# Nanobody edits against an Anaerolineales response regulator

The target is a response regulator transcription factor from an Anaerolineales bacterium.

Target sequence: MSLPANKILIVFDEPMIAQLYDLILRNQGFETVVADLAAEPDIEWWLNDIDLVVFEKNMYFPKHALTSDHLFSRAKGSISSIVLVNKADDPTPFDSGLQHRGLRKPVAPDRLKAVVQDIFANA

Starting nanobody, numbered sequentially like the target: QVQLQESGGGLVQAGGSLRLSCAASGYTSGIKSTGWYRQAPGKEREFVAAIFRDGRTSYADSVKGRFTISRDNAKNTVYLQMNSLKPEDTAVYYCAAVAAGDYPTMYWGQGTQVTVSS

Co-folded model of the target and the binder:
């Protein structure tokens, strides 16, 4: 269990949507980092100090040569994850135990909050 | 169900200032944040600034210290004060709002041109 702030990495394409989710989670007392994809963030450093990563399927990070599948594989080894998938996609490949959830977009802010709270309550 | 109308764009010399306005109408009680994006010719649209219902603000690094976002709740209007303008700030500026009833939805204005001459 990570101490003391339960840190979340948020990786979304659309900045104002990422900011909405960041605000919701910060208001619940979580520490959050929104990935700045234009600045090519140090994903490996953040995953080492992250309790939960929230990201979209089909993302690609060219500087780090990472895909969403790489992020999910890395998360399954050490941290919790929530993967948002498009409406036509199957979210079940991203469900694994209580700590890994797949959610079909669109995802209501209250639903994301509840899933995050559920993950940390069962950590 | 949310309409956004920008105003205040124009031509200004480098080092000058402009103030953009974004007036919201329709179902404004559901708006969680309002902000600005910009798109220069031949470039992708980029985030500029946003202000949240609780008053928090966020800025792109390229505009920090020069641009200030603010809100007048009585007028349902968000302002972008742009100081120390550079030719690189030349773009169409779009107001954007996120409303989040059951699901997040982005609404967009029509855009207003800002041109900064050297």

All structures and binding effects here are computed, not measured.

## F52Q+V98L+P104W

F52Q+V98L+P104W is worth a look, because it is predicted to impair binding relative to the template (the best design so far, here the start). In the template, F52 in CDR2 lies against target Q19 and L23. In CDR3, V98 meets target M16 and I17, and P104 meets target L20, Y21 and P109. The mutant has no reliable pose, so lost aromatic packing and added bulk are only possible causes.

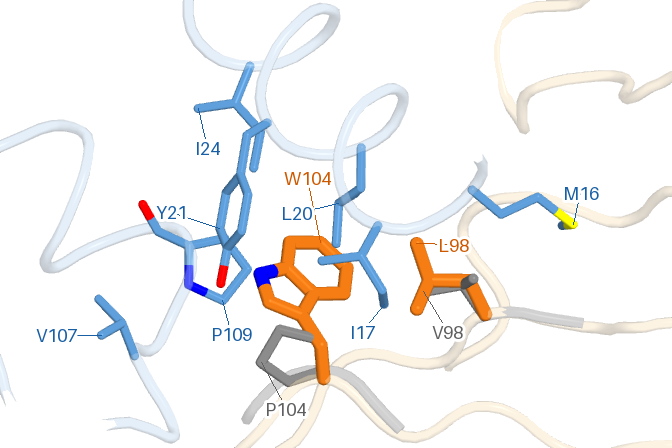
P104W and V98L overlaid on the template's pose near target M16, L20 and Y21, with old side chains gray, new ones orange and target residues blue. Each close-up shows one of several predicted models, with close polar atoms joined by dashes; the text counts only contacts that most of the models share.

## S33H+A50L+P104V

Grafting S33H+A50L+P104V onto the template is predicted to loosen its grip on the target. S33 in CDR1 grazes target M16, and A50 in CDR2 rests against it. Larger side chains may crowd that methionine, though the mutant's placement is uncertain.

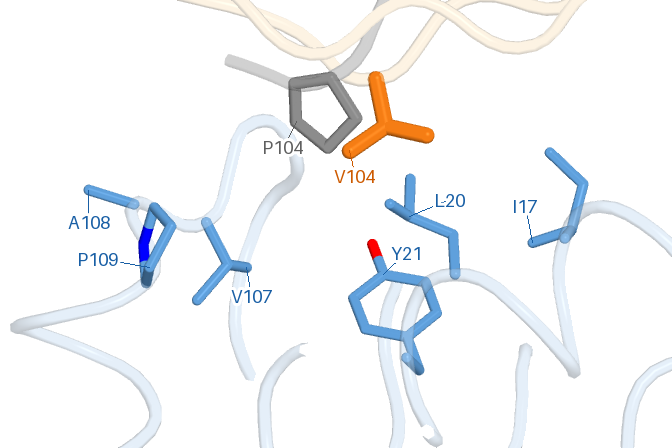
P104V beside target L20, Y21 and P109.

## G35P+R56T+P104V

Relative to the template, G35P+R56T+P104V greatly weakens the predicted association. G35 in CDR1 skims target M16, while R56 in CDR2 brushes target L23, R26 and N27. No dependable pose emerges. Proline could distort the strand at position 35, and P104V cannot be judged apart from its companions.

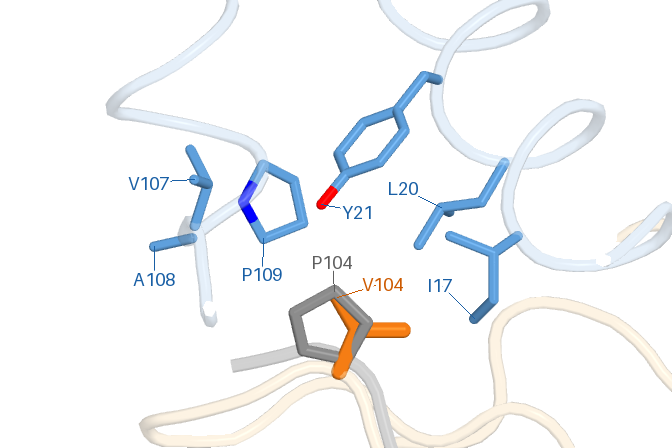
P104V overlaid on the template's pose near target L20, Y21 and P109.

## S33N+S58A+Y103F

Judged against the template, the S33N+S58A+Y103F mutant's predicted hold is about the same. N33 lies against target M16 and hydrogen-bonds to its backbone, while A58 in CDR2, like the serine, only grazes target Q19. F103 in CDR3 keeps the tyrosine's contact with target P106 and adds K105. Binder P104 loses target P109, possibly offsetting these gains.

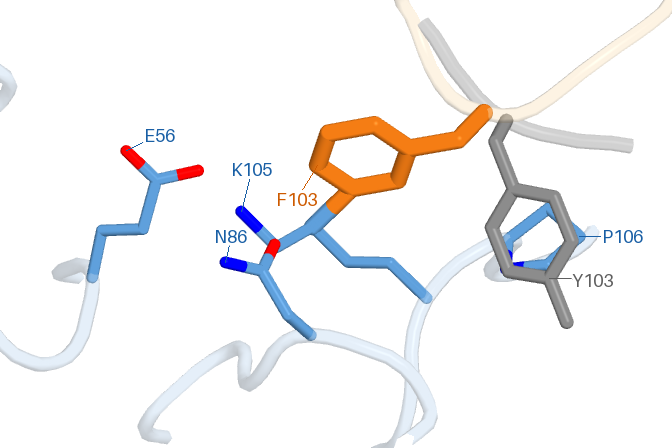
Y103F near target K105 and P106, with the old binder overlaid on the new pose.

## G35L+A50D+V98K

G35L+A50D+V98K merits a look, because it is predicted to impair binding severely. All three original residues border target M16. The model cannot place the mutant reliably, but adding bulk and burying charges around a nonpolar side chain is plausibly costly.

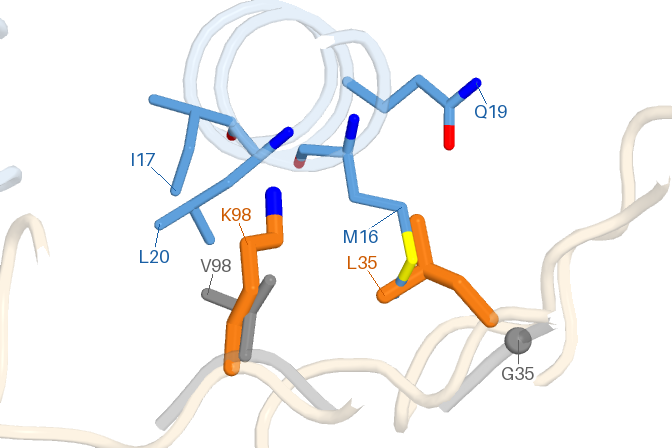
V98K and G35L overlaid on the template's pose near target M16 and I17.

## F52W+Y103L+P104I

Grafting F52W+Y103L+P104I onto the template greatly improves its predicted grip. The larger W52 ring keeps target Q19 and L23 and also reaches L20. L103 retains target P106 and adds A108. I104 preserves the proline's contacts, adds target I17 and V107, and forms a backbone-to-backbone hydrogen bond with V107. Unlike proline, isoleucine has a backbone NH to donate.

Elsewhere, binder V98 gains target L20, F47 loses target Q19, and D61 no longer sits near the like-charged target D36. Fuller nonpolar packing and the backbone bond probably contribute, although no edit is isolated. This mutant becomes the template.

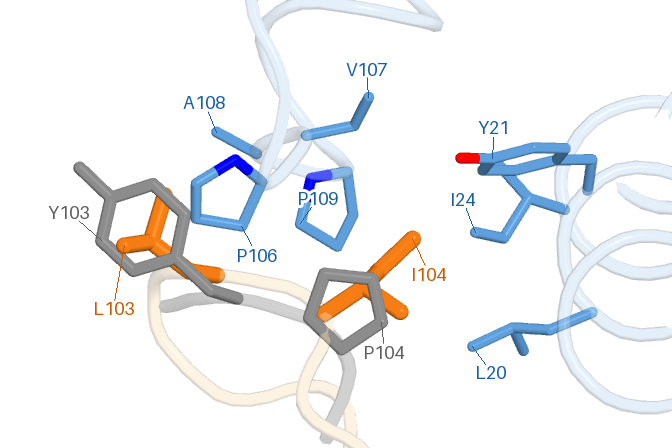
P104I and Y103L beside target L20, Y21 and P106 to P109.

## S58T+A96L+G101T

Relative to the new template, S58T+A96L+G101T sharply weakens the modelled association. S58 hydrogen-bonds to target Q19 in this template, while A96 and G101 in CDR3 skim target M16 and P109, respectively. The mutant's pose is unresolved; larger residues may disturb that bond or the loop's shape.

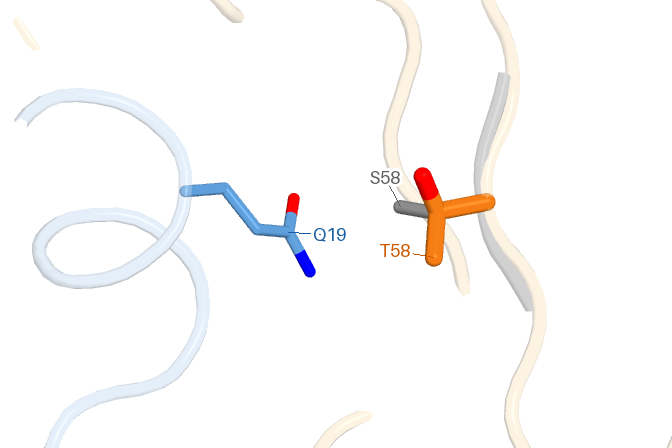
S58T overlaid on the template's pose beside target Q19.

## S58P+G101S+L103F

Judged against the template, the S58P+G101S+L103F mutant's predicted hold is much looser, and its position is uncertain. Proline lacks the hydroxyl that serine offers target Q19, and G101S may restrict CDR3. Phenylalanine replaces the leucine on target P106 and A108, but its earlier tolerance argues against blaming it alone.

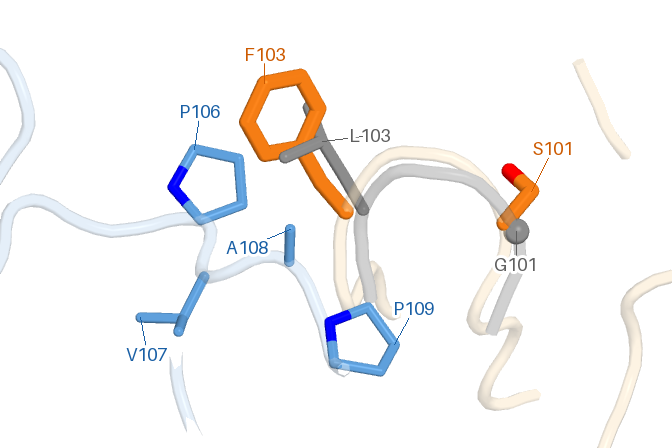
L103F and G101S beside target P106 to P109.

## A97V+L103F+I104L

A97V+L103F+I104L deserves a look, because it is expected to impair binding substantially. A97 in CDR3 only brushes target M16, whereas L103 and I104 cover the target's P106 to P109 stretch. All replacements are nonpolar, suggesting that shape matters too, but no trustworthy pose is available to confirm this.

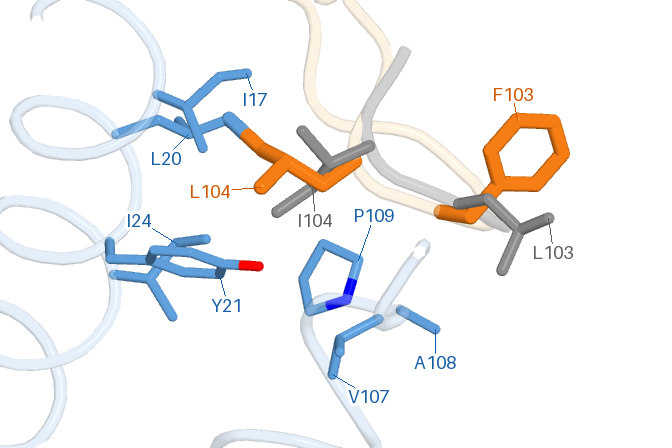
I104L and L103F near target L20, Y21, V107 and P109.

## S33K+W52S+M106H

Grafting S33K+W52S+M106H onto the template greatly loosens its predicted grip and leaves the pose unsettled. Serine cannot span target Q19, L20 and L23 as W52 does. Binder M106 in CDR3 lies against target E14, M16 and I17, so histidine there and lysine at 33 would bring polar groups to a largely nonpolar patch.

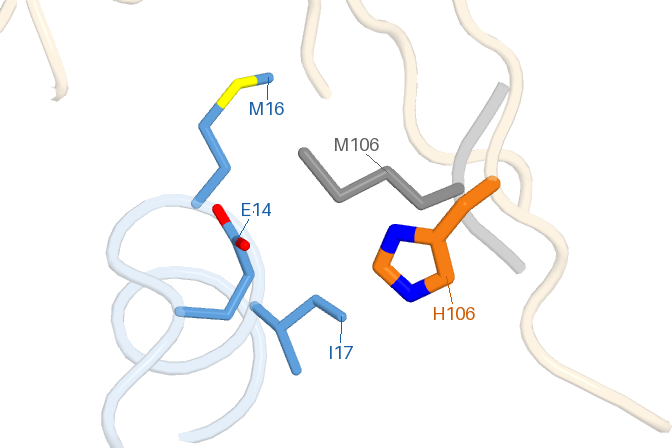
M106H overlaid on the template's pose near target E14, M16 and I17.

## L103V+I104F+M106V

Relative to the template, L103V+I104F+M106V markedly weakens the computed association. Valines shorten the side chains reaching target P106 and M16, while phenylalanine enlarges the one between target L20, Y21 and P109. Gaps and crowding are plausible, although the new contacts cannot be established.

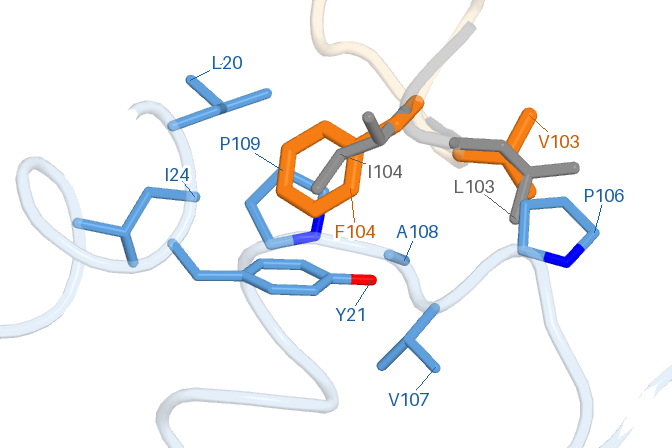
I104F and L103V beside target L20, Y21, P106 and P109.

## A50P+V98I+D102G

Judged against the template, the A50P+V98I+D102G mutant's predicted hold is far looser. A50 and V98 both meet target M16, and D102 in CDR3 grazes target A108 and P109. Proline and glycine could alter the backbone that presents these contacts, but the model finds no convincing arrangement.

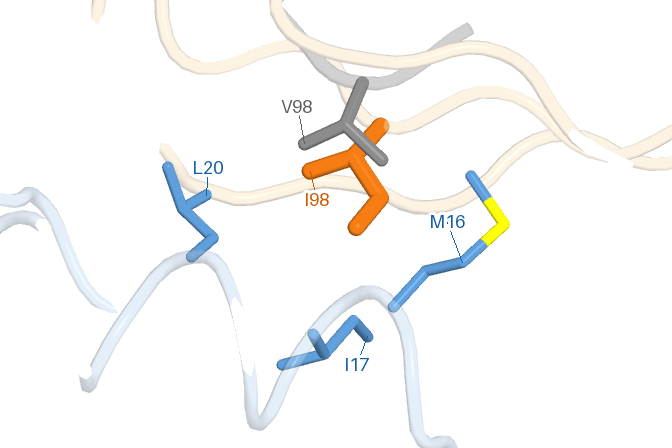
V98I beside target M16, I17 and L20.

## V98I+A100L+I104R

V98I+A100L+I104R is worth examining, because it is predicted to impair binding heavily. V98 and A100 in CDR3 both border target L20, and both grow. Arginine puts a charge where I104 nestles among target L20, Y21, V107 and P109. That mismatch is a likely contributor, though the pose is undetermined.

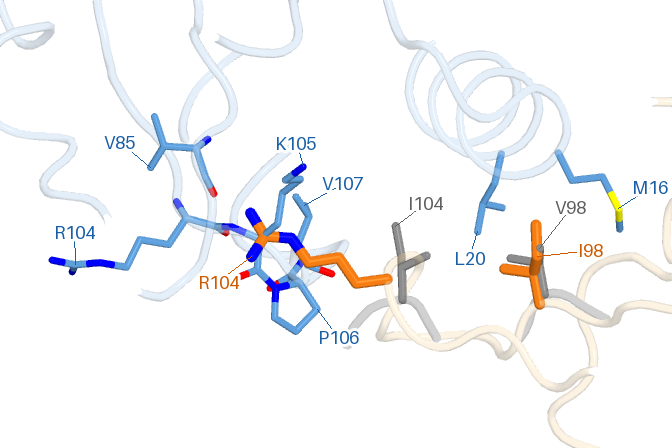
I104R and V98I overlaid on the template's pose near target M16, L20 and V107.

## K32S+R56W+A100V

Grafting K32S+R56W+A100V onto the template leaves its predicted grip essentially unchanged. Shortening K32 in CDR1 gives up most contact with target L20, which V100 now meets more fully than alanine did. W56 removes a positive charge near target R26 but makes no lasting contact. Binder R45 loses its salt bridge to target E14, and V98 loses target L20, so gains and losses may cancel.

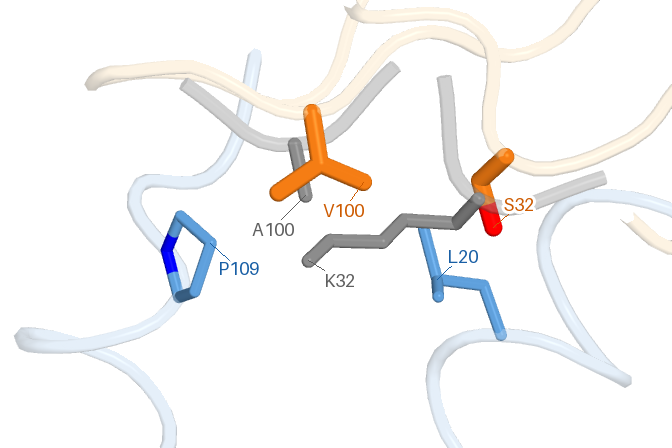
A100V and K32S near target L20 and P109.

## K32L+S33I+R56K

Relative to the template, K32L+S33I+R56K strongly weakens the predicted association, and no credible pose results. K32L and S33I put branched nonpolar groups near target L20 and M16, while R56K retains the charge near target R26. The template's contacts do not explain so large a loss.

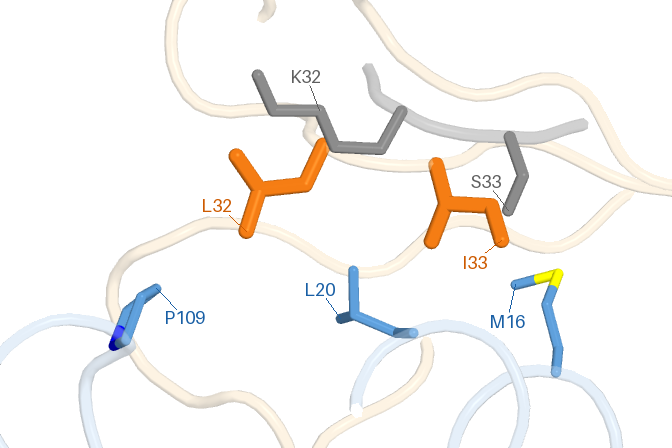
S33I and K32L near target M16 and L20.

## G30S+K32E+T105Y

Judged against the template, the G30S+K32E+T105Y mutant's predicted hold is firmer. Position 30 in CDR1 makes no steady contact before or after, and E32 lies against target L20 as lysine did. Y105 in CDR3 reaches target P106, which threonine did not, and binder V98 regains target I17. An aromatic ring against proline is a plausible benefit, though its share is unknown. These edits are carried forward.

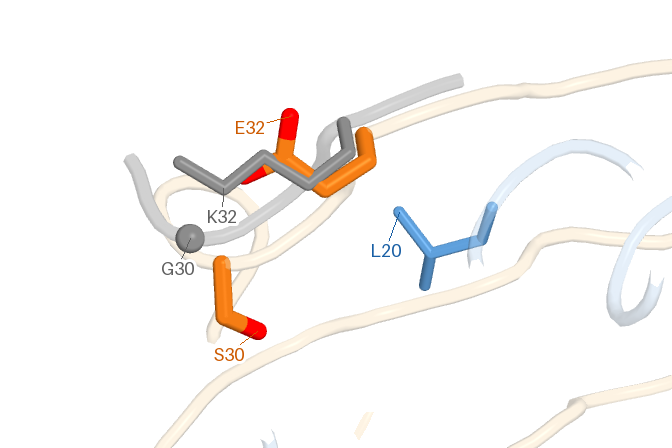
K32E and G30S, with target L20.

## What the predictions favor

The best design carries G30S+K32E+F52W+Y103L+P104I+T105Y. It is predicted to bind far better than the start, with moderate confidence in the modelled interface.

Final sequence: QVQLQESGGGLVQAGGSLRLSCAASGYTSSIESTGWYRQAPGKEREFVAAIWRDGRTSYADSVKGRFTISRDNAKNTVYLQMNSLKPEDTAVYYCAAVAAGDLIYMYWGQGTQVTVSS

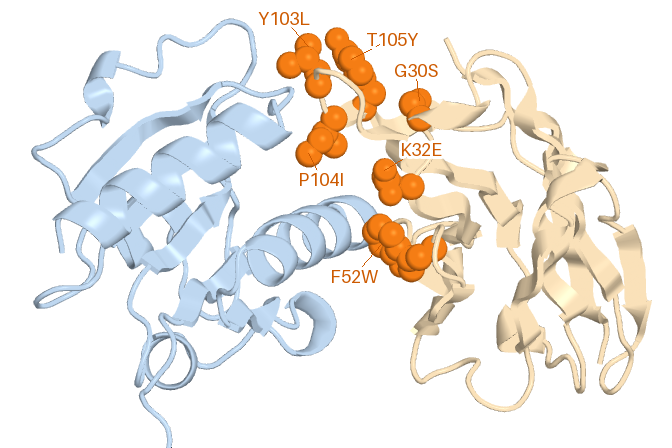
The final complex, with the target pale blue, the binder pale orange and side chains that differ from the start as orange spheres.

The predictions favor close nonpolar packing on the target helix bearing M16, I17 and L20. Binder Y37, F47, A50, V98 and M106 surround target M16, while a large aromatic, W52, covers target Q19, L20 and L23. Along the target's P106 to P109 stretch, the favored combination is binder L103, I104 and Y105, with I104 also meeting target L20 and Y21 and bonding to the backbone of target V107.

Polar anchors complete the interface: binder R45 pairs with target E14, Y37 bonds to the backbone of target M16, and W52 and S58 bond to target Q19.

Mutants with charges in the nonpolar core, extra bulk at binder positions 35, 50 or 96 to 98, or prolines at 35, 50 or 58 all fare worse in the predictions. So do those replacing I104, even with leucine. Because edits always come in groups, these cautions apply to combinations and remain inferences for any single residue.